Client: My target is a phosphopantetheine-binding protein from Streptomyces: MTDETPDRPSIAEFLTAVVRGLGLEGTELDPDVPLGTQVSVESVRMIELAILLEEELGLDLPPDLDLRKCSPQELYGVLTG

My starting nanobody, numbered sequentially along the chain, is: QVQLQESGGGLVQPGGSLRLSCAASGSISSYPAVGWYRQAPGKQREPVAISVQGRPAAYAEPVKGRFTISRDNAQNKVYLQMNSLKPEDTAVYYCWLYDRRRRTSSWGQGTQVTVSS

The two are predicted to dock like this:
């Protein structure tokens, strides 16, 4: 099957969702830096991000993944790979 | 689609308490995540407390130790006990749940909480 799935997000769409789910609109995230190094991540925001990724992008966030230790690029690879 | 209706908001002095209620039109035990969001004037809606089945409740940092979320599955209600209220808690509070089957959130109409002398 060579058909591209229309529901696979681009990295840009993914970064926009991460920023919104973490409550960081207007912040530019470095895709190569772990989230916890560049922003503060509250536990309630991790739940909101998981739901937003599922609701808007169809991605399931593993429940034991520590978002603070992952860069956005690493998250994208894990969730879309 | 489940309908949500909040009650219990009002005007309260700093240091006071309020208990918010949310009545659901259907079974809340079917939803893995239920909770409360708030929106202060000029700000975006933000999560306050989320109850996830099988896990401890999660709270926003400014409310930890002061607010407690609970469920009553038999009566299809969600509660938010708010103690030691501060002026910065002033907001419209929304009941919320996530419908995983539809991949969509459901929201109540909101209830105003005002913390002022």
């Amino acid at each position: 099957m060579t058909d591209e799935t229309p529901d696979r997000p681009s990295i840009a769409e993914f970064l926009t969702a991460v920023v919104r789910g973490l409550g960081l609109e207007g912040t530019e995230l470095d895709p190569d830096v772990p989230l916890g190094t560049q922003v503060s991540v509250e536990s309630v925001r991790m739940i909101e991000l998981a739901i937003l990724l599922e609701e808007e992008l169809g991605l399931d966030l593993p429940p034991d993944l520590d978002l603070r230790k992952c860069s956005p690029q690493e998250l994208y690879g894990v969730l879309t790979g | 689609q489940v309908q949500l209706q909040e009650s219990g908001g009002g005007l309260v002095q700093p240091g006071g308490s309020l208990r918010l209620s949310c009545a659901a039109s259907g079974s809340i035990s079917s939803y893995p995540a239920v909770g409360w969001y708030r929106q202060a004037p000029g700000k975006q809606r933000e999560p306050v407390a989320i109850s996830v089945q099988g896990r401890p409740a999660a709270y926003a940092e400014p409310v930890k130790g002061r607010f407690t979320i609970s469920r009553d599955n038999a009566q299809n209600k969600v509660y938010l006990q708010m103690n030691s209220l501060k002026p910065e808690d002033t907001a419209v509070y929304y009941c919320w749940l996530y419908d995983r089957r539809r991949r969509t959130s459901s929201w109540g109409q909101g209830t105003q909480v005002t913390v002022s002398s």

Consultant: Every structure and binding effect here is computed rather than measured.

Client: Tell me plainly whether Ser105 to Ala helps or harms binding.

Consultant: It harms predicted binding, so the starting design stays. In the binder's CDR3, Ser105 makes a backbone hydrogen bond with the target's Glu55. With alanine, no reliable binding pose emerges. Alanine keeps the backbone, so that bond alone doesn't explain the loss; a polar side chain may suit this acidic neighbour better.

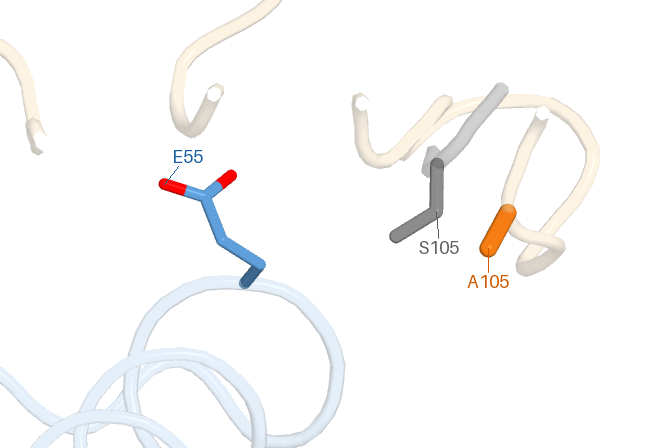
Ser105 to Ala beside the target's Glu55, with the old side chain gray, the new one orange and target residues blue. In every panel, a dashed line is a polar contact in that particular model; the text follows the consensus of the predictions, so the two can differ.

Client: How does Pro32 to His alter recognition of the target?

Consultant: Predicted recognition improves greatly, making this the best design so far. Neither residue at this CDR1 position touches the target consistently, so contacts don't explain the gain. Replacing proline might let the loop settle differently.

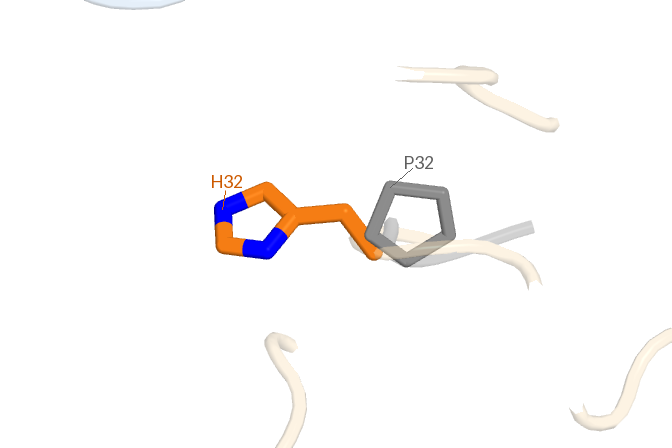
Pro32 to His, with no target residue close enough to draw.

Client: Should I prioritize Arg100 to His?

Consultant: No, predicted binding falls, so keep arginine. In CDR3, Arg100 rests against the target's Glu54 and forms a salt bridge with it. Histidine, shorter and mostly uncharged, only grazes Glu54, and the binder's Arg103 loses its hydrogen bond to the target's Gly58 backbone. Reach and positive charge probably both matter here.

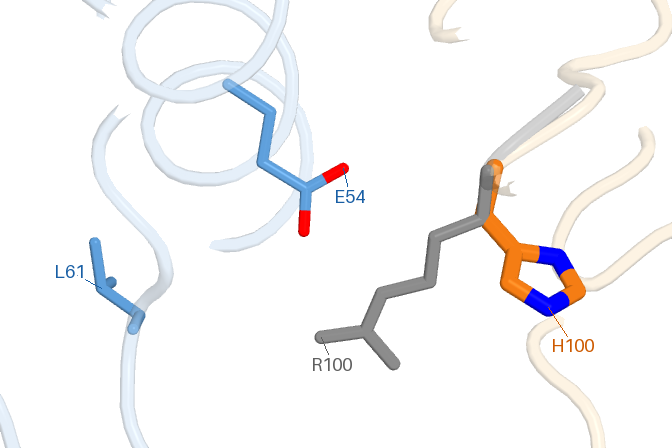
Arg100 to His near the target's Glu54 and Leu61.

Client: Does Arg103 to Ser help or harm?

Consultant: It harms binding in the prediction, and arginine stays. This CDR3 residue lies against the target's Glu54, hydrogen-bonds to the Gly58 backbone and forms a salt bridge with Asp60. Serine retains only the Glu54 contact, apparently too short to reach the target loop beyond the helix.

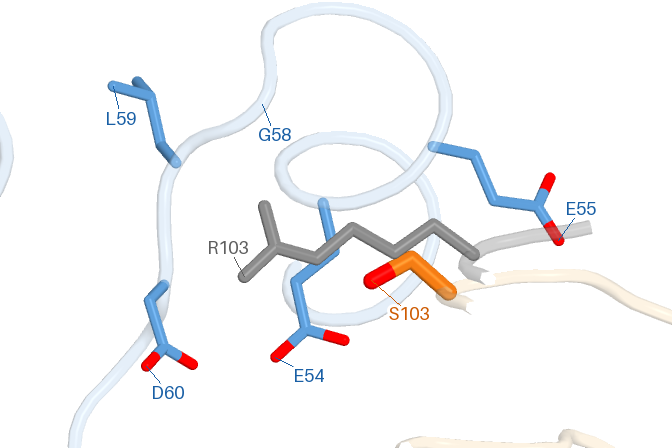
Arg103 to Ser near the target's Glu54, Gly58 and Asp60.

Client: What does Ala58 to Ser do to recognition?

Consultant: Predicted recognition is essentially unchanged, so alanine stays. Both small CDR2 side chains sit against the target's Ser43 and Val44. The binder's Glu61 loses its backbone hydrogen bond with the target's Glu42, at no evident cost.

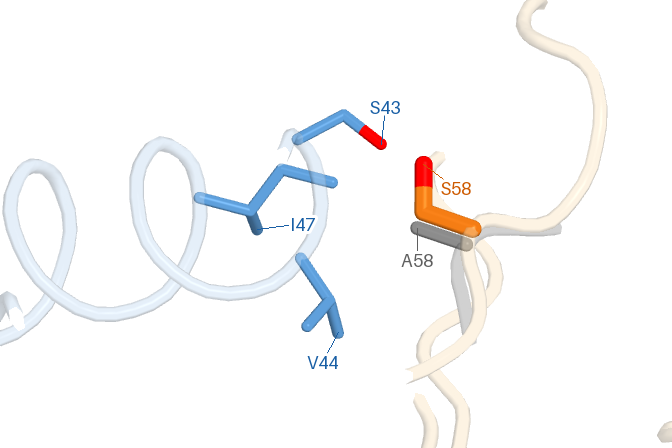
Ala58 to Ser beside the target's Ser43, Val44 and Ile47.

Client: Is Ser105 to Arg worth prioritizing?

Consultant: Yes, predicted binding rises, and this becomes the best design so far. Serine hydrogen-bonds only to the target's Glu55. Arginine preserves the backbone bond, forms salt bridges with Glu48 and Glu55, and lies against Ile51. A long, positively charged side chain seems well matched to a hydrophobic spot flanked by acids. The target's Glu48 also gains a hydrogen bond from the binder's Tyr37 and contact with its Ile50.

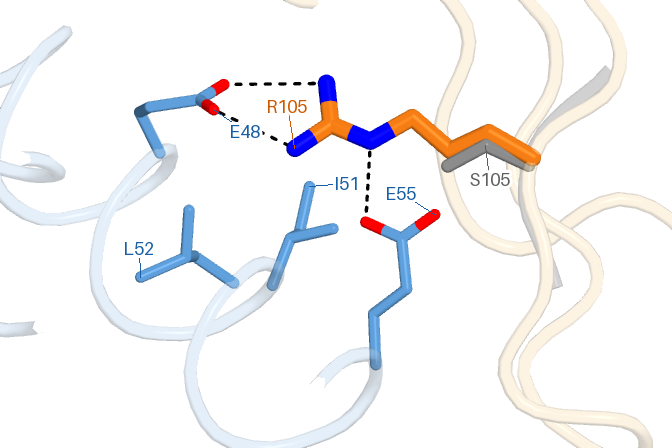
Ser105 to Arg among the target's Glu48, Ile51, Leu52 and Glu55.

Client: Tell me plainly whether Ile50 to Trp helps or harms.

Consultant: It harms predicted binding severely, so keep isoleucine. In CDR2, Ile50 fits against the target's Val44, Ile47 and Glu48. Tryptophan leaves the complex without a dependable pose, probably because its rings are too bulky for that space.

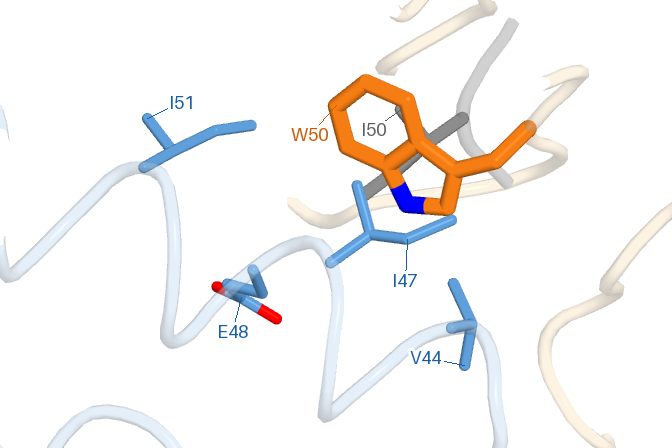
Ile50 to Trp near the target's Val44, Ile47, Glu48 and Ile51.

Client: How does Pro56 to Gly affect recognition?

Consultant: Recognition is predicted to stay about the same, so proline remains. Neither residue at this CDR2 position makes lasting contact with the target, and any added flexibility brings no apparent benefit.

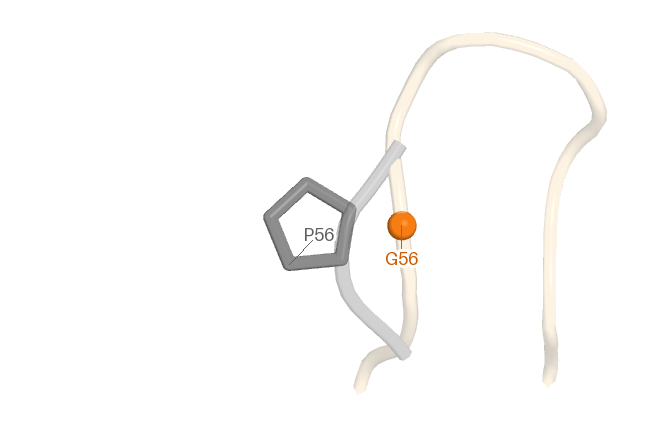
Pro56 to Gly, with no target residue near enough to show.

Client: Should I prioritize Gln53 to Val together with Pro56 to Gly?

Consultant: There's no particular reason to; predicted binding is about level, and neither edit is kept. Both CDR2 positions lack consistent target contact before and after, so the more hydrophobic valine finds no partner there.

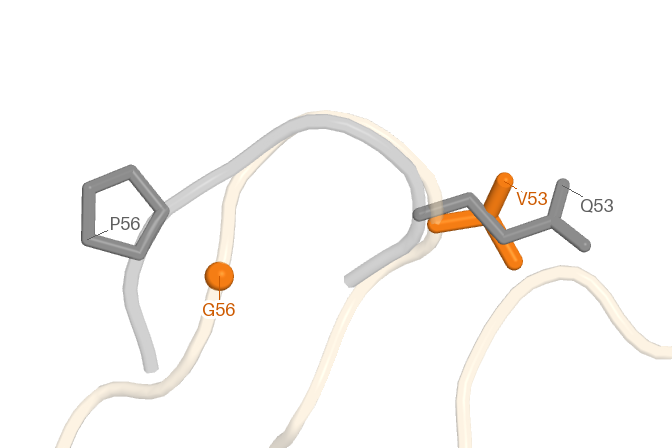
Gln53 to Val and Pro56 to Gly, with no target residue within drawing range.

Client: Do Ser29 to Ala and Asp99 to Asn together help or harm?

Consultant: Neither, really, in the prediction, so both are left out. Position 29 in CDR1 and position 99 in CDR3 have no regular hold on the target with either residue. Removing a negative charge might seem useful against an acidic target, but this pair shows no such advantage.

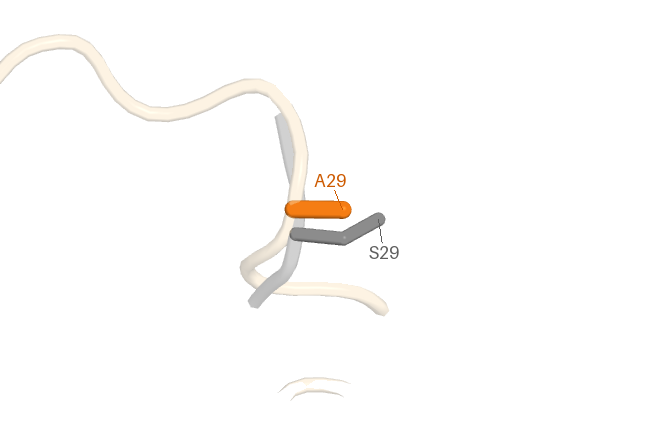
Ser29 to Ala, with no target residue close enough to draw.

Client: How do Val52 to Pro and Arg103 to Lys together alter recognition?

Consultant: Predicted recognition improves, and both enter the best design so far. In CDR2, proline touches the target's Ile47 as valine does. Lysine reproduces arginine's contacts: packing against the target's Glu54 and Gly58, a hydrogen bond to the Gly58 backbone and a salt bridge with Asp60. The binder's Arg100 gains packing against Glu54 and a hydrogen bond to the target's Leu61 backbone. That may explain the gain, but neither edit can be credited alone.

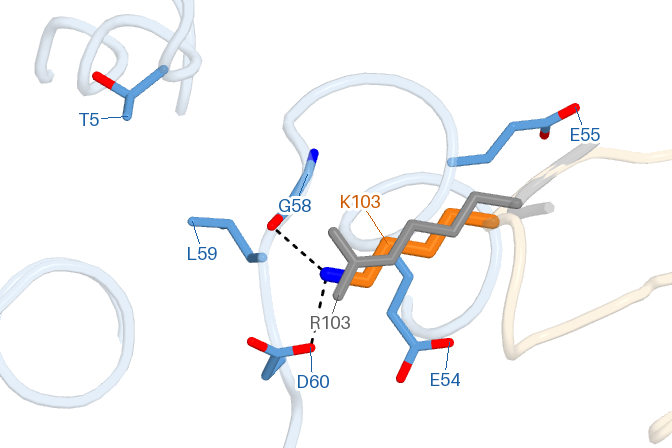
Arg103 to Lys near the target's Glu54, Gly58 and Asp60.

Client: Should I prioritize Trp96 to Tyr with Arg105 to Lys?

Consultant: No, predicted binding falls sharply, and both are dropped. Trp96 in CDR3 presses against the target's Ile51, which the smaller tyrosine only brushes. Lys105 still touches the target's Glu55, but loses arginine's salt bridges with Glu48 and Glu55, its backbone hydrogen bond and its Ile51 contact. These edits look conservative, yet both loosen the hold on Ile51, and their shares of the loss can't be separated.

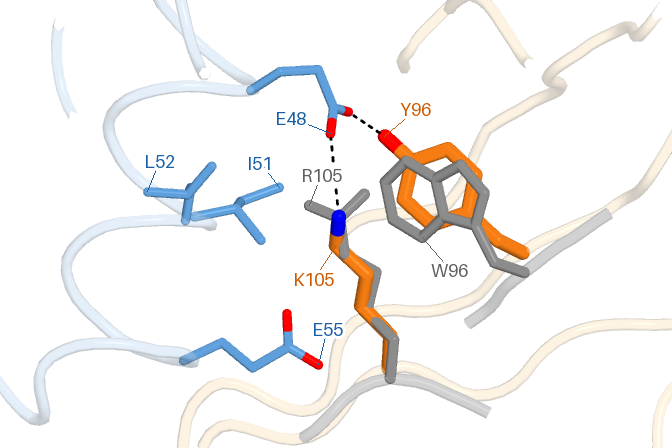
Trp96 to Tyr and Arg105 to Lys near the target's Glu48, Ile51 and Glu55.

Client: Does Lys103 to Gln help or harm?

Consultant: Neither, really; predicted binding is similar, and lysine stays. Glutamine still lies against the target's Glu54 and Gly58, and hydrogen-bonds to the backbone of Leu59 instead of Gly58. It gives up the Asp60 salt bridge, but the binder's Arg100 takes that over, perhaps compensating. The binder's Glu61 also comes near the target's like-charged Glu42. Charge at 103 appears dispensable if the side chain is long and polar.

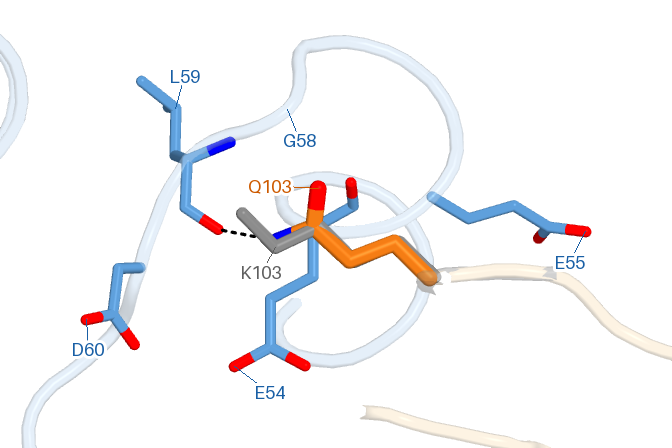
Lys103 to Gln beside the target's Glu54, Gly58, Leu59 and Asp60.

Client: How does Tyr98 to Arg change recognition?

Consultant: Predicted recognition worsens greatly, so keep tyrosine. In CDR3, Tyr98 rests on the target's Ile51 and hydrogen-bonds to Glu54. Arginine touches both and forms a salt bridge with Glu54. However, the binder's Arg100 loses its bond to the target's Leu61 backbone, and Lys103 loses its bond and packing with the target's Gly58. The aromatic ring may help position these neighbours.

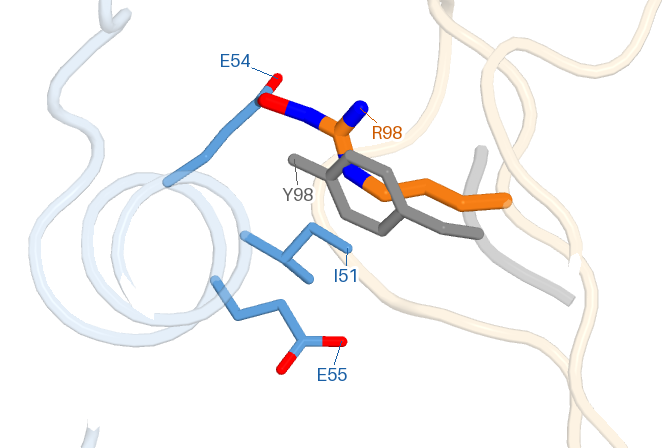
Tyr98 to Arg near the target's Ile51, Glu54 and Glu55.

Client: Should I prioritize Tyr98 to Lys?

Consultant: No, predicted binding drops steeply, and tyrosine stays. Lysine trades the hydrogen bond to the target's Glu54 for a salt bridge and gives up Ile51. The binder's Arg100 loses its packing and salt bridge with Glu54, along with its bond to the target's Leu61 backbone. Again, added charge seems to disrupt the neighbouring contacts.

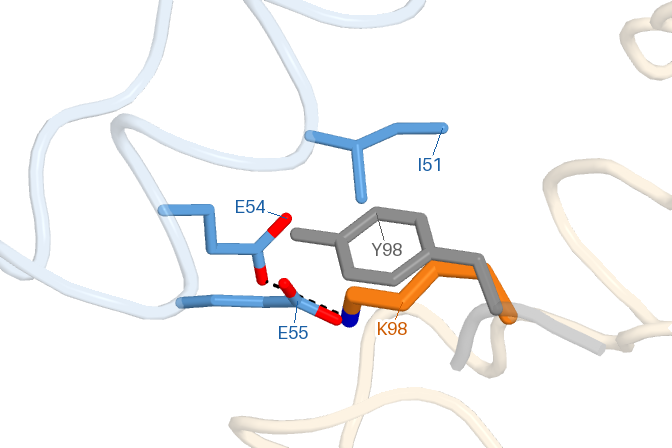
Tyr98 to Lys near the target's Ile51, Glu54 and Glu55.

Client: Tell me plainly whether Tyr59 to Phe helps or harms.

Consultant: Neither, by the prediction, so tyrosine remains. Both rings at this CDR2 position only skim the target's Glu42 and Val44, suggesting that the hydroxyl contributes little.

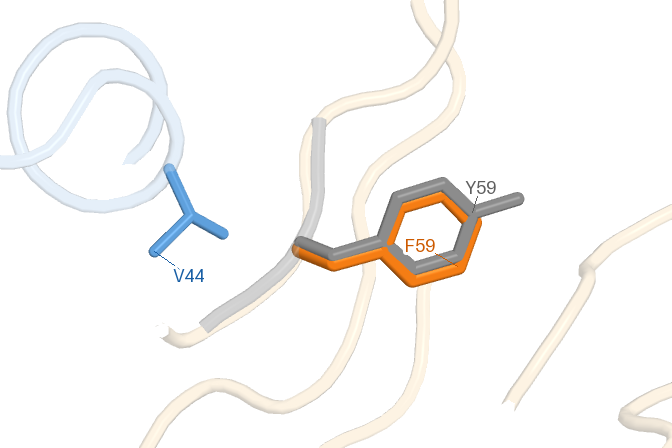
Tyr59 to Phe near the target's Val44.

Client: How does Lys103 to Asn alter recognition?

Consultant: Predicted recognition worsens, so lysine stays. Asparagine touches the target's Glu54 and hydrogen-bonds to its backbone, but loses Gly58 and Asp60. Since glutamine is tolerated while asparagine and serine are not, length is the likely difference.

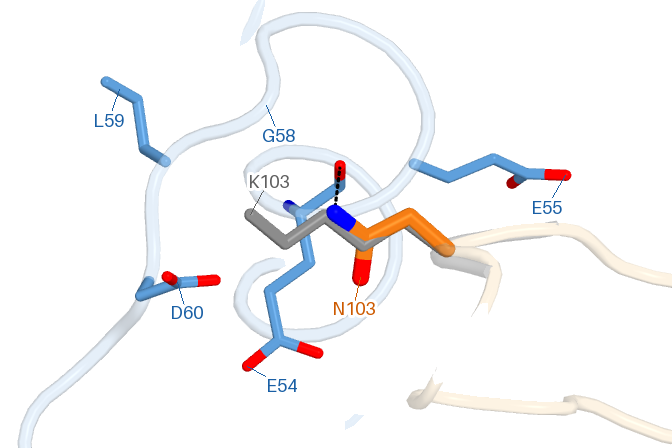
Lys103 to Asn near the target's Glu54, Gly58 and Asp60.

Client: Should I prioritize Tyr98 to Ser with Lys103 to Arg?

Consultant: No, predicted binding falls a long way, and neither is kept. Serine only grazes the target's Ile51 and Glu55, without tyrosine's bond to Glu54. Arg103 leaves the target's Glu54, Gly58 and Asp60 to rest on Glu55. The binder's Arg100 gains a salt bridge with Asp60 but loses its bond to the target's Leu61, and Arg105 loses its backbone bond with Glu55. Arginine serves at 103 in earlier designs, so I suspect the missing ring, though this pair doesn't isolate it.

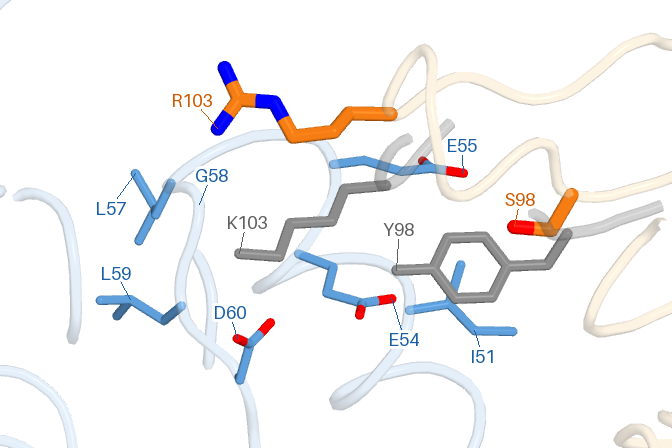
Tyr98 to Ser and Lys103 to Arg near the target's Ile51, Glu54, Glu55, Gly58 and Asp60.

Client: Which design is best overall?

Consultant: The one carrying Pro32 to His, Val52 to Pro, Arg103 to Lys and Ser105 to Arg. It is predicted to bind far better than the start, with a confidently modelled interface. Its sequence is: QVQLQESGGGLVQPGGSLRLSCAASGSISSYHAVGWYRQAPGKQREPVAISPQGRPAAYAEPVKGRFTISRDNAQNKVYLQMNSLKPEDTAVYYCWLYDRRRKTRSWGQGTQVTVSS

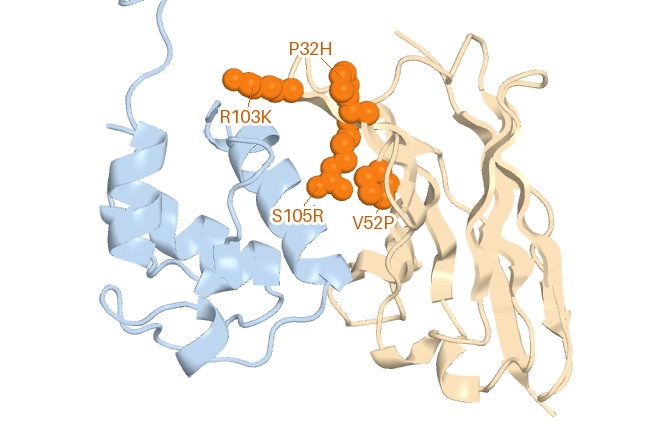
The whole final complex, with the target pale blue, the binder pale orange and side chains that differ from the start as orange spheres.

Client: What does this target want from a binder?

Consultant: The predictions favor covering its helical hydrophobic strip of Val44, Ile47 and Ile51 while pairing with the surrounding acids. The binder's Pro47, Ile50, Pro52 and Ala58 cover the Val44 and Ile47 end with compact side chains, and the aromatic Trp96 and Tyr98 cover Ile51. In the framework, Tyr37 hydrogen-bonds to the target's Glu48, and Glu61 makes a backbone bond with its Glu42.

In CDR3, they favor arginine at 100 for the target's Glu54, arginine at 105 for Glu48 and Glu55, and a long polar or positive side chain at 103 to reach the loop around Gly58 and Asp60. His32 is strongly favored too, though contacts don't explain why.

They argue against tryptophan's bulk at 50, shorter side chains at 100, 103 or 105, and trading the ring of Tyr98 for a positive charge, even when that creates a salt bridge.